# Shaping a nanobody against a bacterial N-acetyltransferase

Target sequence: MSEHVLKHNQKENKYEFHIDGHIAYITYDNQDGVLHLTHTIVPDALAGKGLAKKLTIAVMNEIELQGLKVQPQCSYIVAFMEKNPEYQHLQG

Starting nanobody sequence: QLQLVESGGGLVQAGGSMRLSCAASGTLTTIGMGWHRQAPGKQRELVAKIFNDVTMYDDSVKGRFTISRDNTKNTVYLQMNSLKVEDTAVYYCAAQVRGPRLEAYWGQGTQVTVSS

This is the structural model for those sequences.
Amino acid sequence: MSEHVLKHNQKENKYEFHIDGHIAYITYDNQDGVLHLTHTIVPDALAGKGLAKKLTIAVMNEIELQGLKVQPQCSYIVAFMEKNPEYQHLQG
Amino acid sequence: QLQLVESGGGLVQAGGSMRLSCAASGTLTTIGMGWHRQAPGKQRELVAKIFNDVTMYDDSVKGRFTISRDNTKNTVYLQMNSLKVEDTAVYYCAAQVRGPRLEAYWGQGTQVTVSS
Repeated sequence: MSEHVLKHNQKENKYEFHIDGHIAYITYDNQDGVLHLTHTIVPDALAGKGLAKKLTIAVMNEIELQGLKVQPQCSYIVAFMEKNPEYQHLQG
Repeated sequence: QLQLVESGGGLVQAGGSMRLSCAASGTLTTIGMGWHRQAPGKQRELVAKIFNDVTMYDDSVKGRFTISRDNTKNTVYLQMNSLKVEDTAVYYCAAQVRGPRLEAYWGQGTQVTVSS
């Protein structure tokens, strides 16, 4: 099953996938409605599953649905937005 | 354009189960679909949503409700198990379409009433 549950950890400014007792996550700083995406972390136990891309897509879609903007600071997300032009309108 | 039609609501006893359906018609591609609910005198709140292969749930329904999507029918479902009286509300299907600004499309709502 490729289906994942996205959790929004508002207290720690993270978006998380919880899989098999491990957490893949993206951290952010919210600066006046622009989410500065600072780190993308996939634990080694979850490696090889394409989770960094899946998590980034889930987070970008959620940010769009909330009417927010992003500033990519993590190198993974910078490259992601260059490769996926449908998300470039979110850059603020 | 996009039209959303909910079905499946009604009266159910506490502890029971119910399945809601929402069919989308039209040619617009949605980036996400989900369910919201509004109890009398309360604000409309998210219940569950699905976008691509990712789901999100409100904490009050986690473990009891399951959202799913049938891409071949442009239909989203909400399976509601272990229903409680506090789940009583009008349930609205919602869809989001990608564009220059956020646009949400809403269904007409379907009443779910859970009796004790």

The site on this bacterial N-acetyltransferase combines the N-terminal segment from E3 to H8, nearby F17, a helix face running from K54 to L65, and a patch around E86 and H89. Both chains are numbered sequentially, with no antibody numbering scheme. All structures and outcomes here come from computation, not measurement.

Each round alters the incumbent, the best design so far, and its changes carry forward only if predicted binding improves.

## CDR2, CDR3 and the target's glutamates

Round 1. Binder K49 forms a salt bridge with target E62 and touches L65, while binder R98 pairs with target E64 and hydrogen-bonds to the E86 backbone. What does K49D/R98Y do?

Prediction: Predicted binding is reduced, and no reliable pose emerges. Removing two positive charges and placing an acid near E62 probably suits this acidic surface poorly.

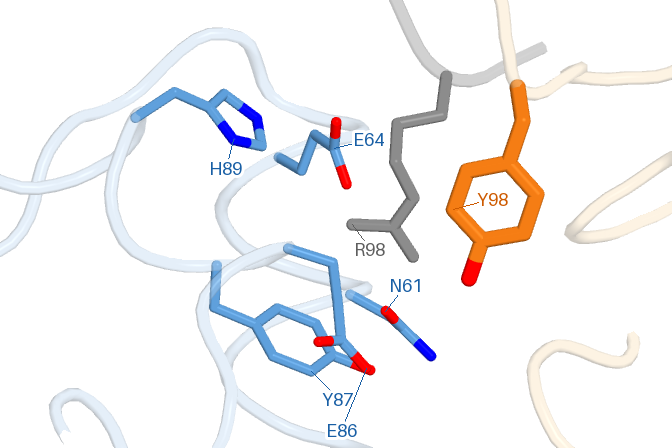
R98Y overlaid on the earlier pose near target E64 and E86, with the old side chain gray, the new one orange and target residues blue. Only one of the repeated predictions is pictured each time, with dashes for its possible hydrogen bonds; only those that persist from model to model count as bonds in the text.

Round 2. Binder D53 touches target S2 and shares a backbone hydrogen bond with H4, and binder V54 sits among target H4, L6, F17 and A58. How does D53S/V54T fare?

Prediction: The variant is predicted to bind more weakly, and its placement is uncertain. Threonine may put an unwelcome hydroxyl in a largely nonpolar pocket, though D53S could contribute.

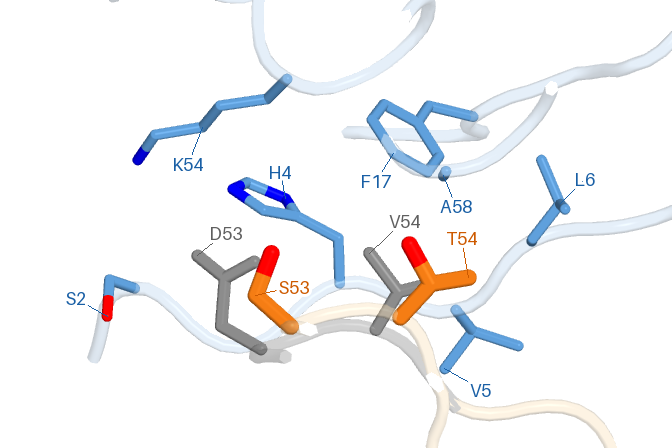
D53S/V54T overlaid on the earlier pose beside target S2, H4, L6 and F17.

Round 3. What about D53N/R98Y, which changes the binder residues contacting target S2 and H4, and E64 and E86, respectively?

Prediction: Predicted affinity falls, with no dependable pose. Losing the E64 salt bridge is a plausible cause shared with round 1, but neither round isolates it.

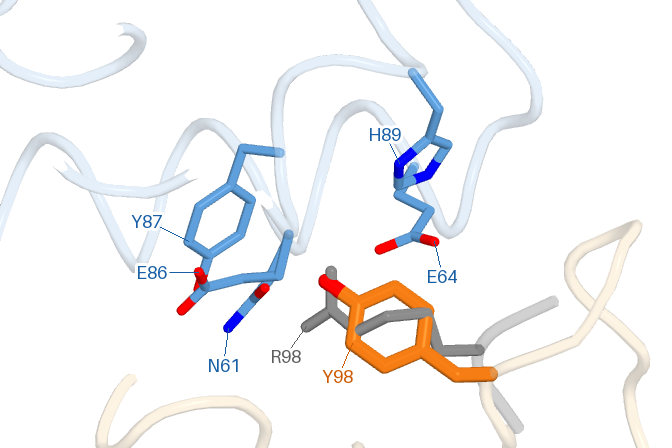
R98Y overlaid on the earlier pose among target N61, E64, E86 and H89.

Round 4. Binder M56 lies against target L6 and E62, and binder L102 against target E64 and L65. What follows from M56Q/L102H?

Prediction: The pair is predicted to diminish binding. The new contacts are uncertain, but both replacements are more polar and may cover the target's leucines less well.

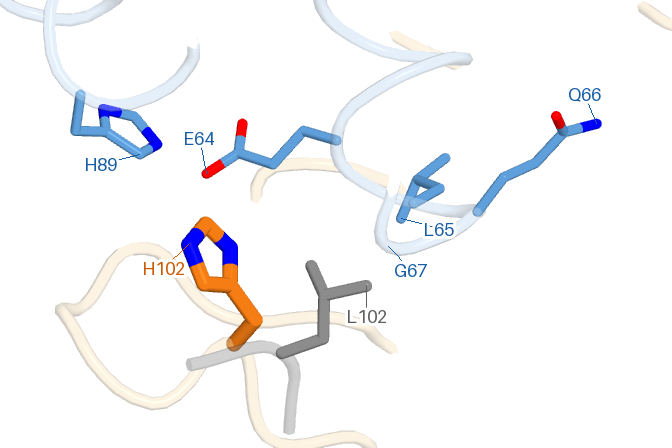
L102H overlaid on the earlier pose near target E64 and L65.

## Around target V5, A58 and L65

Round 5. Binder Y57 only grazes target V5, while binder L102 rests on target E64 and L65. What is the effect of Y57I/L102Y?

Prediction: Predicted binding is reduced, and the complex cannot be modelled with confidence. Tyrosine may fit poorly in the leucine's place, although either change could be responsible.

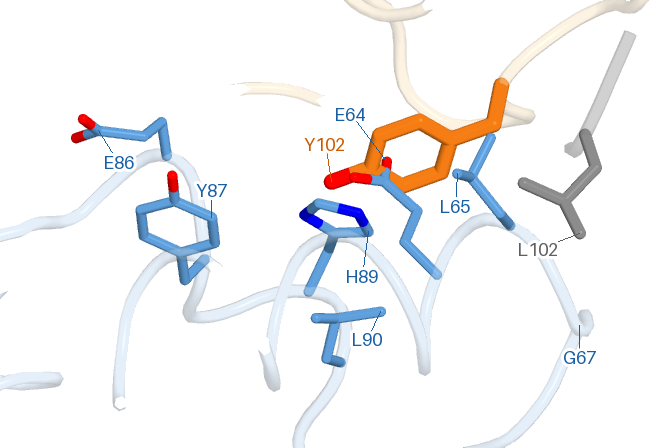
L102Y overlaid on the earlier pose near target E64, L65 and H89.

Round 6. Binder F51 contacts target A58, and binder M56 contacts target L6 and E62. How does F51Y/M56F compare?

Prediction: This design is predicted to bind more weakly and has no settled pose. An added hydroxyl, or a rigid ring replacing flexible methionine, may be hard to accommodate against the helix.

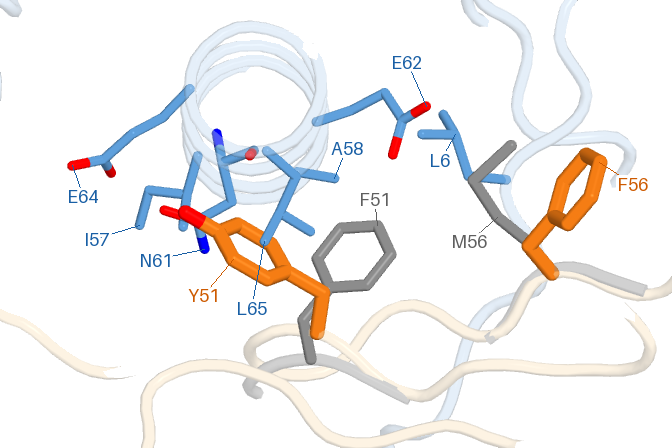
F51Y/M56F overlaid on the earlier pose against target L6, A58 and E62.

Round 7. What happens with Y57V alone, given the binder tyrosine's light contact with target V5?

Prediction: Predicted affinity falls, and no trustworthy pose remains. So faint a contact does not explain the loss; the tyrosine might instead support the nanobody's own structure.

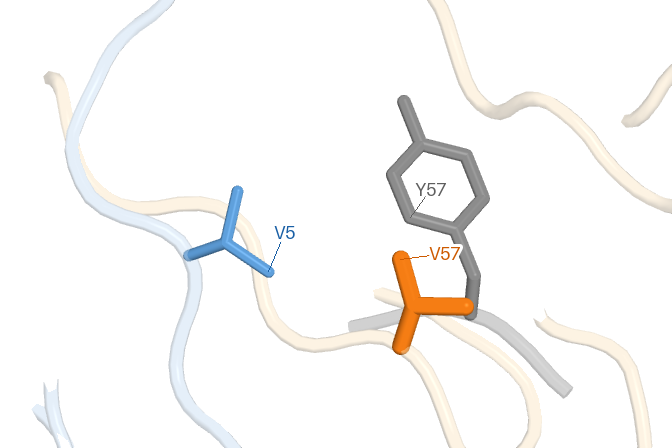
Y57V beside target V5.

Round 8. Binder N52 brushes target I57, and binder D53 touches target S2 and bonds to the H4 backbone. What does N52Q/D53G bring?

Prediction: Predicted binding is improved, making this the incumbent. Q52 lightly contacts target I57 and N61, while the G53 backbone hydrogen-bonds to target S2 and the E3 backbone. Binder F51 loses its contact with target A58. Glycine's flexibility, or one less acid near E3, may help, but the two changes are not separated.

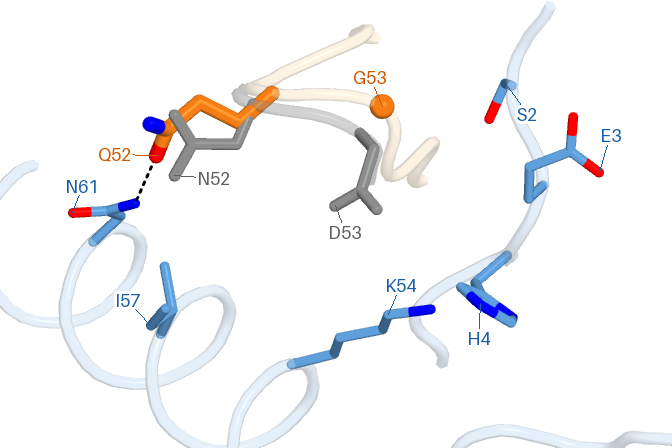
N52Q/D53G with target S2, E3, H4, I57 and N61.

Round 9. Binder Q96 leans on target L65. How does Q96Y fare?

Prediction: Predicted affinity rises sharply, and the change is kept. Y96 contacts the same leucine, while binder V54 loses its contact with target A58. An aromatic ring probably offers L65 a broader nonpolar surface than glutamine does.

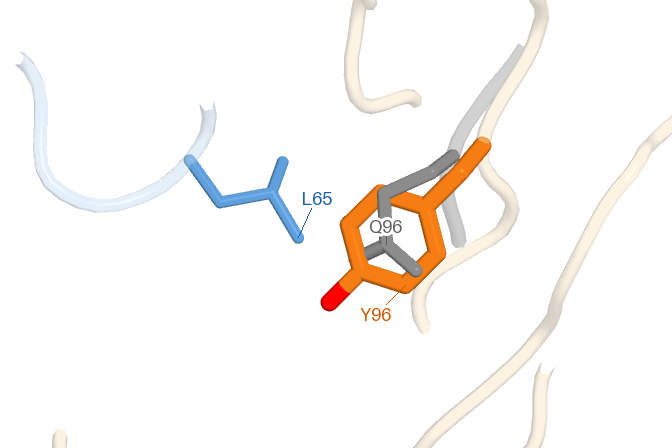
Q96Y beside target L65.

## The helix face around target N61 and E64

Round 10. In CDR1, binder I31 just reaches target N61. Does I31S make a difference?

Prediction: Predicted binding is essentially unchanged, so I31 stays. Serine makes no lasting target contact, suggesting that the original touch contributes little.

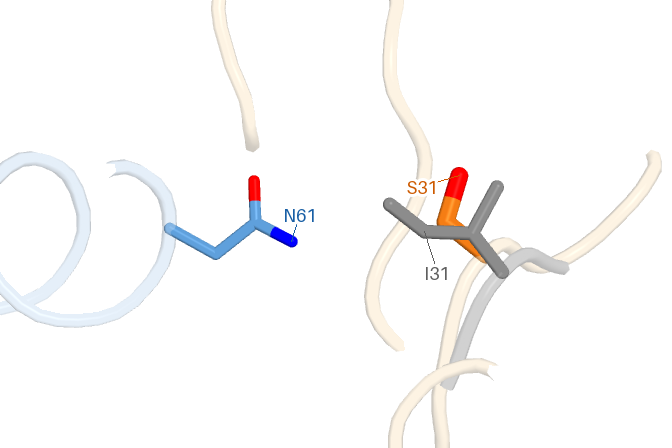
I31S near target N61.

Round 11. Binder V54 now rests on target F17. Binder L102 lies against target N61, E64 and L65, with a backbone hydrogen bond to E64. What does V54M/L102I do?

Prediction: The variant is predicted to bind far more weakly. M54 contacts target L6 and A58 instead of F17, while I102 keeps the leucine's contacts. Binder I50 gains contact with target E3, and binder R101 approaches the like-charged target K69. Losing F17 or altering side-chain shape on the helix could explain the drop.

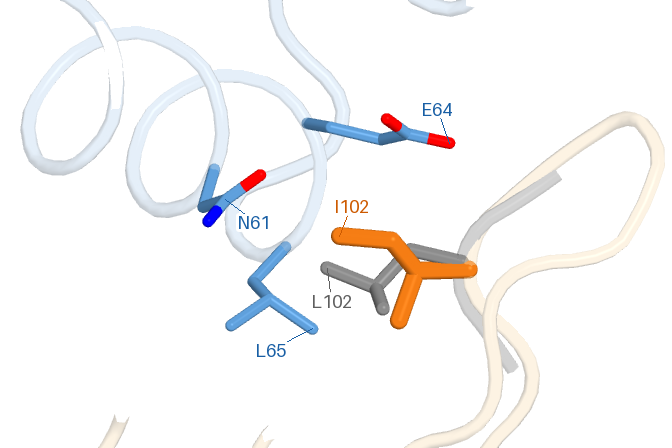
L102I against target N61, E64 and L65.

Round 12. With binder Y57 skimming target V5 and binder L102 engaging target N61, E64 and L65, what comes of Y57S/L102W?

Prediction: Predicted binding is greatly reduced. S57 has no stable contact, and W102 retains packing on E64 and L65 but loses N61 and the backbone hydrogen bond. Binder R101 leaves target H89, while binder V54 regains target A58. Tryptophan may be too bulky, and round 7 suggests that removing Y57 also carries a cost.

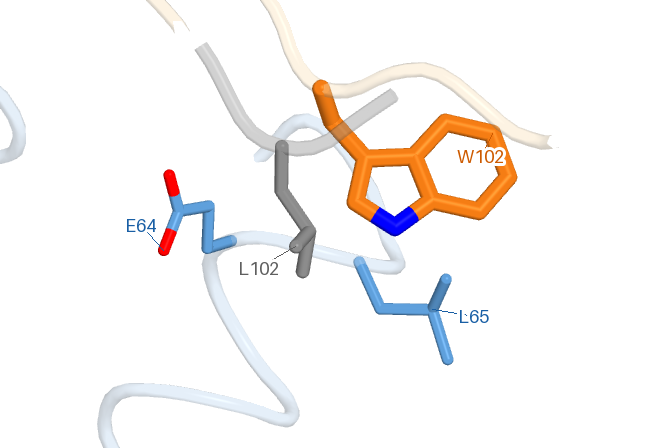
L102W near target E64 and L65, with the old binder overlaid on the new pose.

Round 13. Binder R98 now hydrogen-bonds to target N61 and forms a salt bridge with E64. What is the result of R98Q?

Prediction: The change is predicted to diminish binding. Q98 holds no persistent target contact, although binder V54 regains target A58. Glutamine apparently lacks the reach and charge that serve arginine here, consistent with the earlier R98Y pairs.

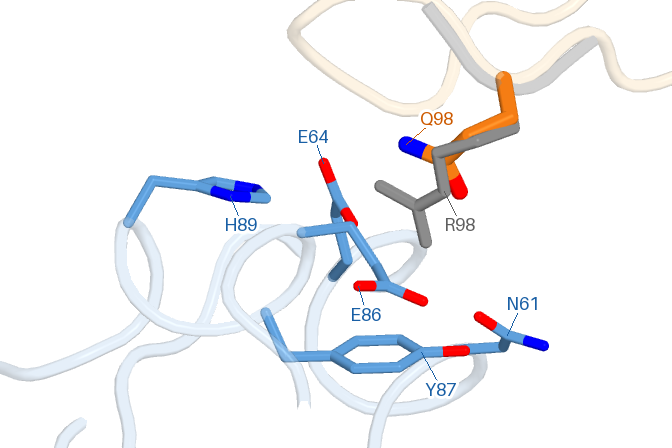
R98Q near target N61, E64 and E86.

## The target's N-terminal segment and the interface rim

Round 14. Binder T55 makes backbone hydrogen bonds with target H4 and L6, and binder P100 grazes target H89. How does T55I/P100Y compare?

Prediction: Predicted affinity stays about level, and the incumbent remains. I55 keeps the backbone bonds and adds packing on target E3 and V5, while Y100 settles against H89. Binder V54 regains target A58, but binder R101 nears target K69, so charge repulsion may offset the added contacts.

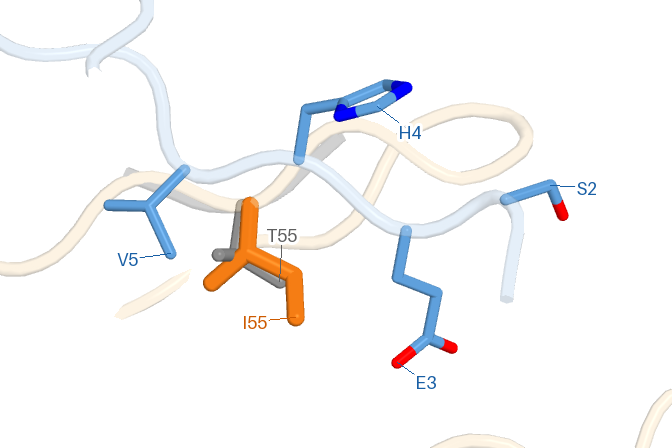
T55I alongside target E3, H4 and V5.

Round 15. Binder F51 now lies on target N61 and L65, and binder T55 still pairs with the backbone of target H4 and L6. What about F51I/T55I?

Prediction: This design is predicted to bind more tightly and becomes the incumbent. I55 again adds target E3 and V5 to its backbone bonds, while I51 only brushes N61 and L65. Binder Q52 gains a hydrogen bond to target N61, and binder V54 gains target L6 and A58. The smaller residue at 51 may let CDR2 seat better, though F51I is not tested alone.

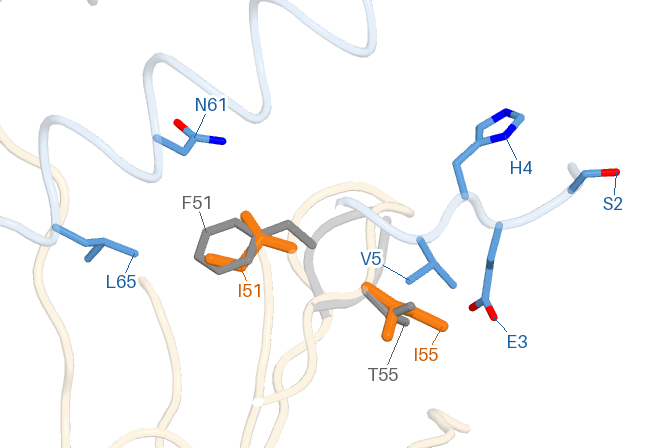
F51I/T55I with target E3, V5, N61 and L65.

Round 16. Binder T30 makes no consistent contact with the target. What does T30P do?

Prediction: Predicted binding is about the same, and the change is not kept. Proline also stays clear of the target, so this position probably lies outside the interface.

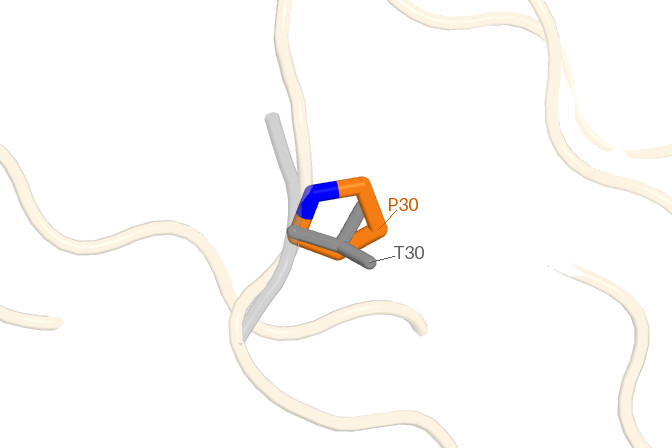
T30P, with no target residue close enough to be drawn.

Round 17. Binder R101 makes glancing contact with target E64 and H89. How does R101N fare?

Prediction: Predicted affinity hardly moves, so R101 stays. N101 hydrogen-bonds to target H89, but a bond at the rim may gain little over bonding to water.

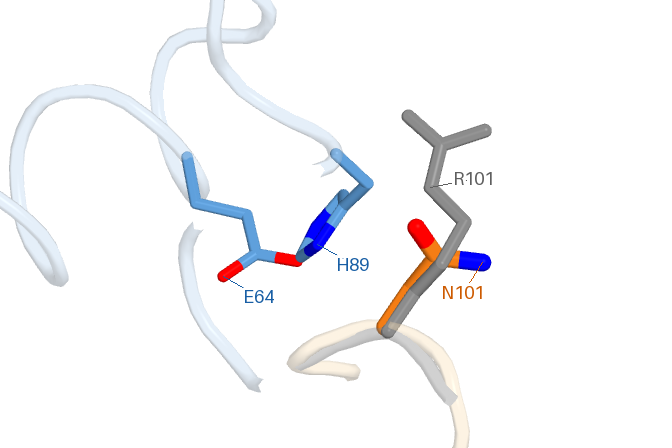
R101N near target E64 and H89.

Round 18. Binder I55 covers target E3 and V5 and bonds to the backbone of H4 and L6. What follows from I55F?

Prediction: Predicted binding is effectively unchanged, and the incumbent stands. F55 keeps the backbone bonds and V5 but loses E3, and binder G53 loses a backbone bond to target H4. Threonine, isoleucine and phenylalanine all preserve the backbone pairing at 55, which may explain this tolerance.

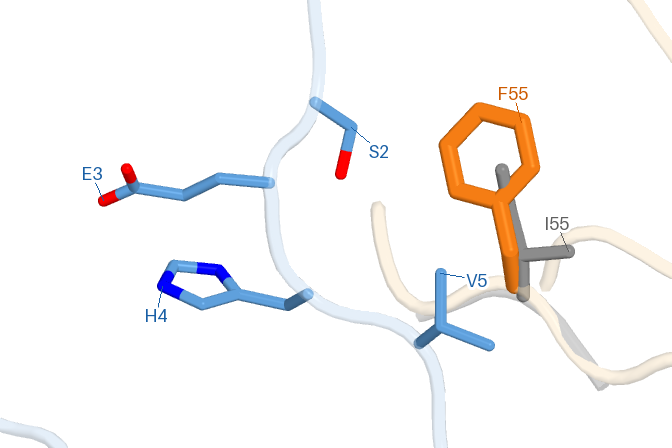
I55F alongside target E3, H4 and V5.

## The whole interface

The best design is the one from round 15. It carries F51I/N52Q/D53G/T55I/Q96Y and is predicted to bind far more tightly than the start, with a confidently modelled interface.

Final nanobody sequence: QLQLVESGGGLVQAGGSMRLSCAASGTLTTIGMGWHRQAPGKQRELVAKIIQGVIMYDDSVKGRFTISRDNTKNTVYLQMNSLKVEDTAVYYCAAYVRGPRLEAYWGQGTQVTVSS

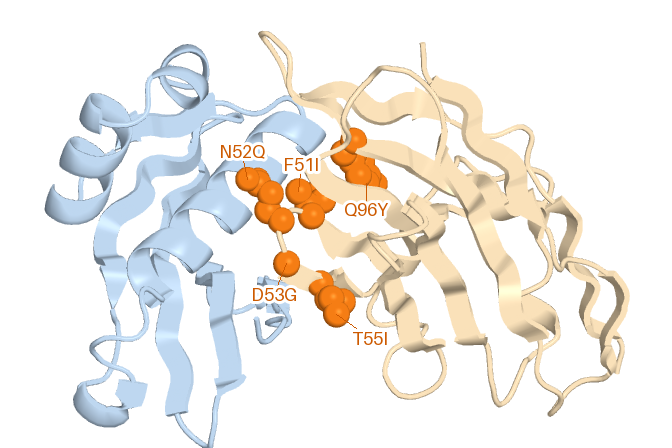
The final complex, with the target pale blue, the binder pale orange and side chains that differ from the start shown as orange spheres.

On the target's helix, the predictions favor nonpolar cover for L65 flanked by positive charges. Binder Y96, the clearest single gain, provides that cover together with L102. Binder K49 and R98 pair with target E62 and E64, respectively, and binder Q52 and R98 hydrogen-bond to target N61.

Along the N-terminal segment, they favor backbone pairing through binder G53 and I55, with nonpolar V54 against target L6, F17 and A58, and flexible M56 against target L6, H8 and E62. The benefits of binder Q52 with G53, and of I51 with I55, are seen only as pairs.

The predictions argue against removing the binder's R98 or shrinking its Y57, despite that tyrosine's faint contact. They also disfavor an acid at binder position 49 and the replacements tried at 54, 56 and 102, though that evidence comes from paired changes. The changes tried at binder positions 30, 31, 100 and 101 show no clear predicted benefit, even where they add a contact.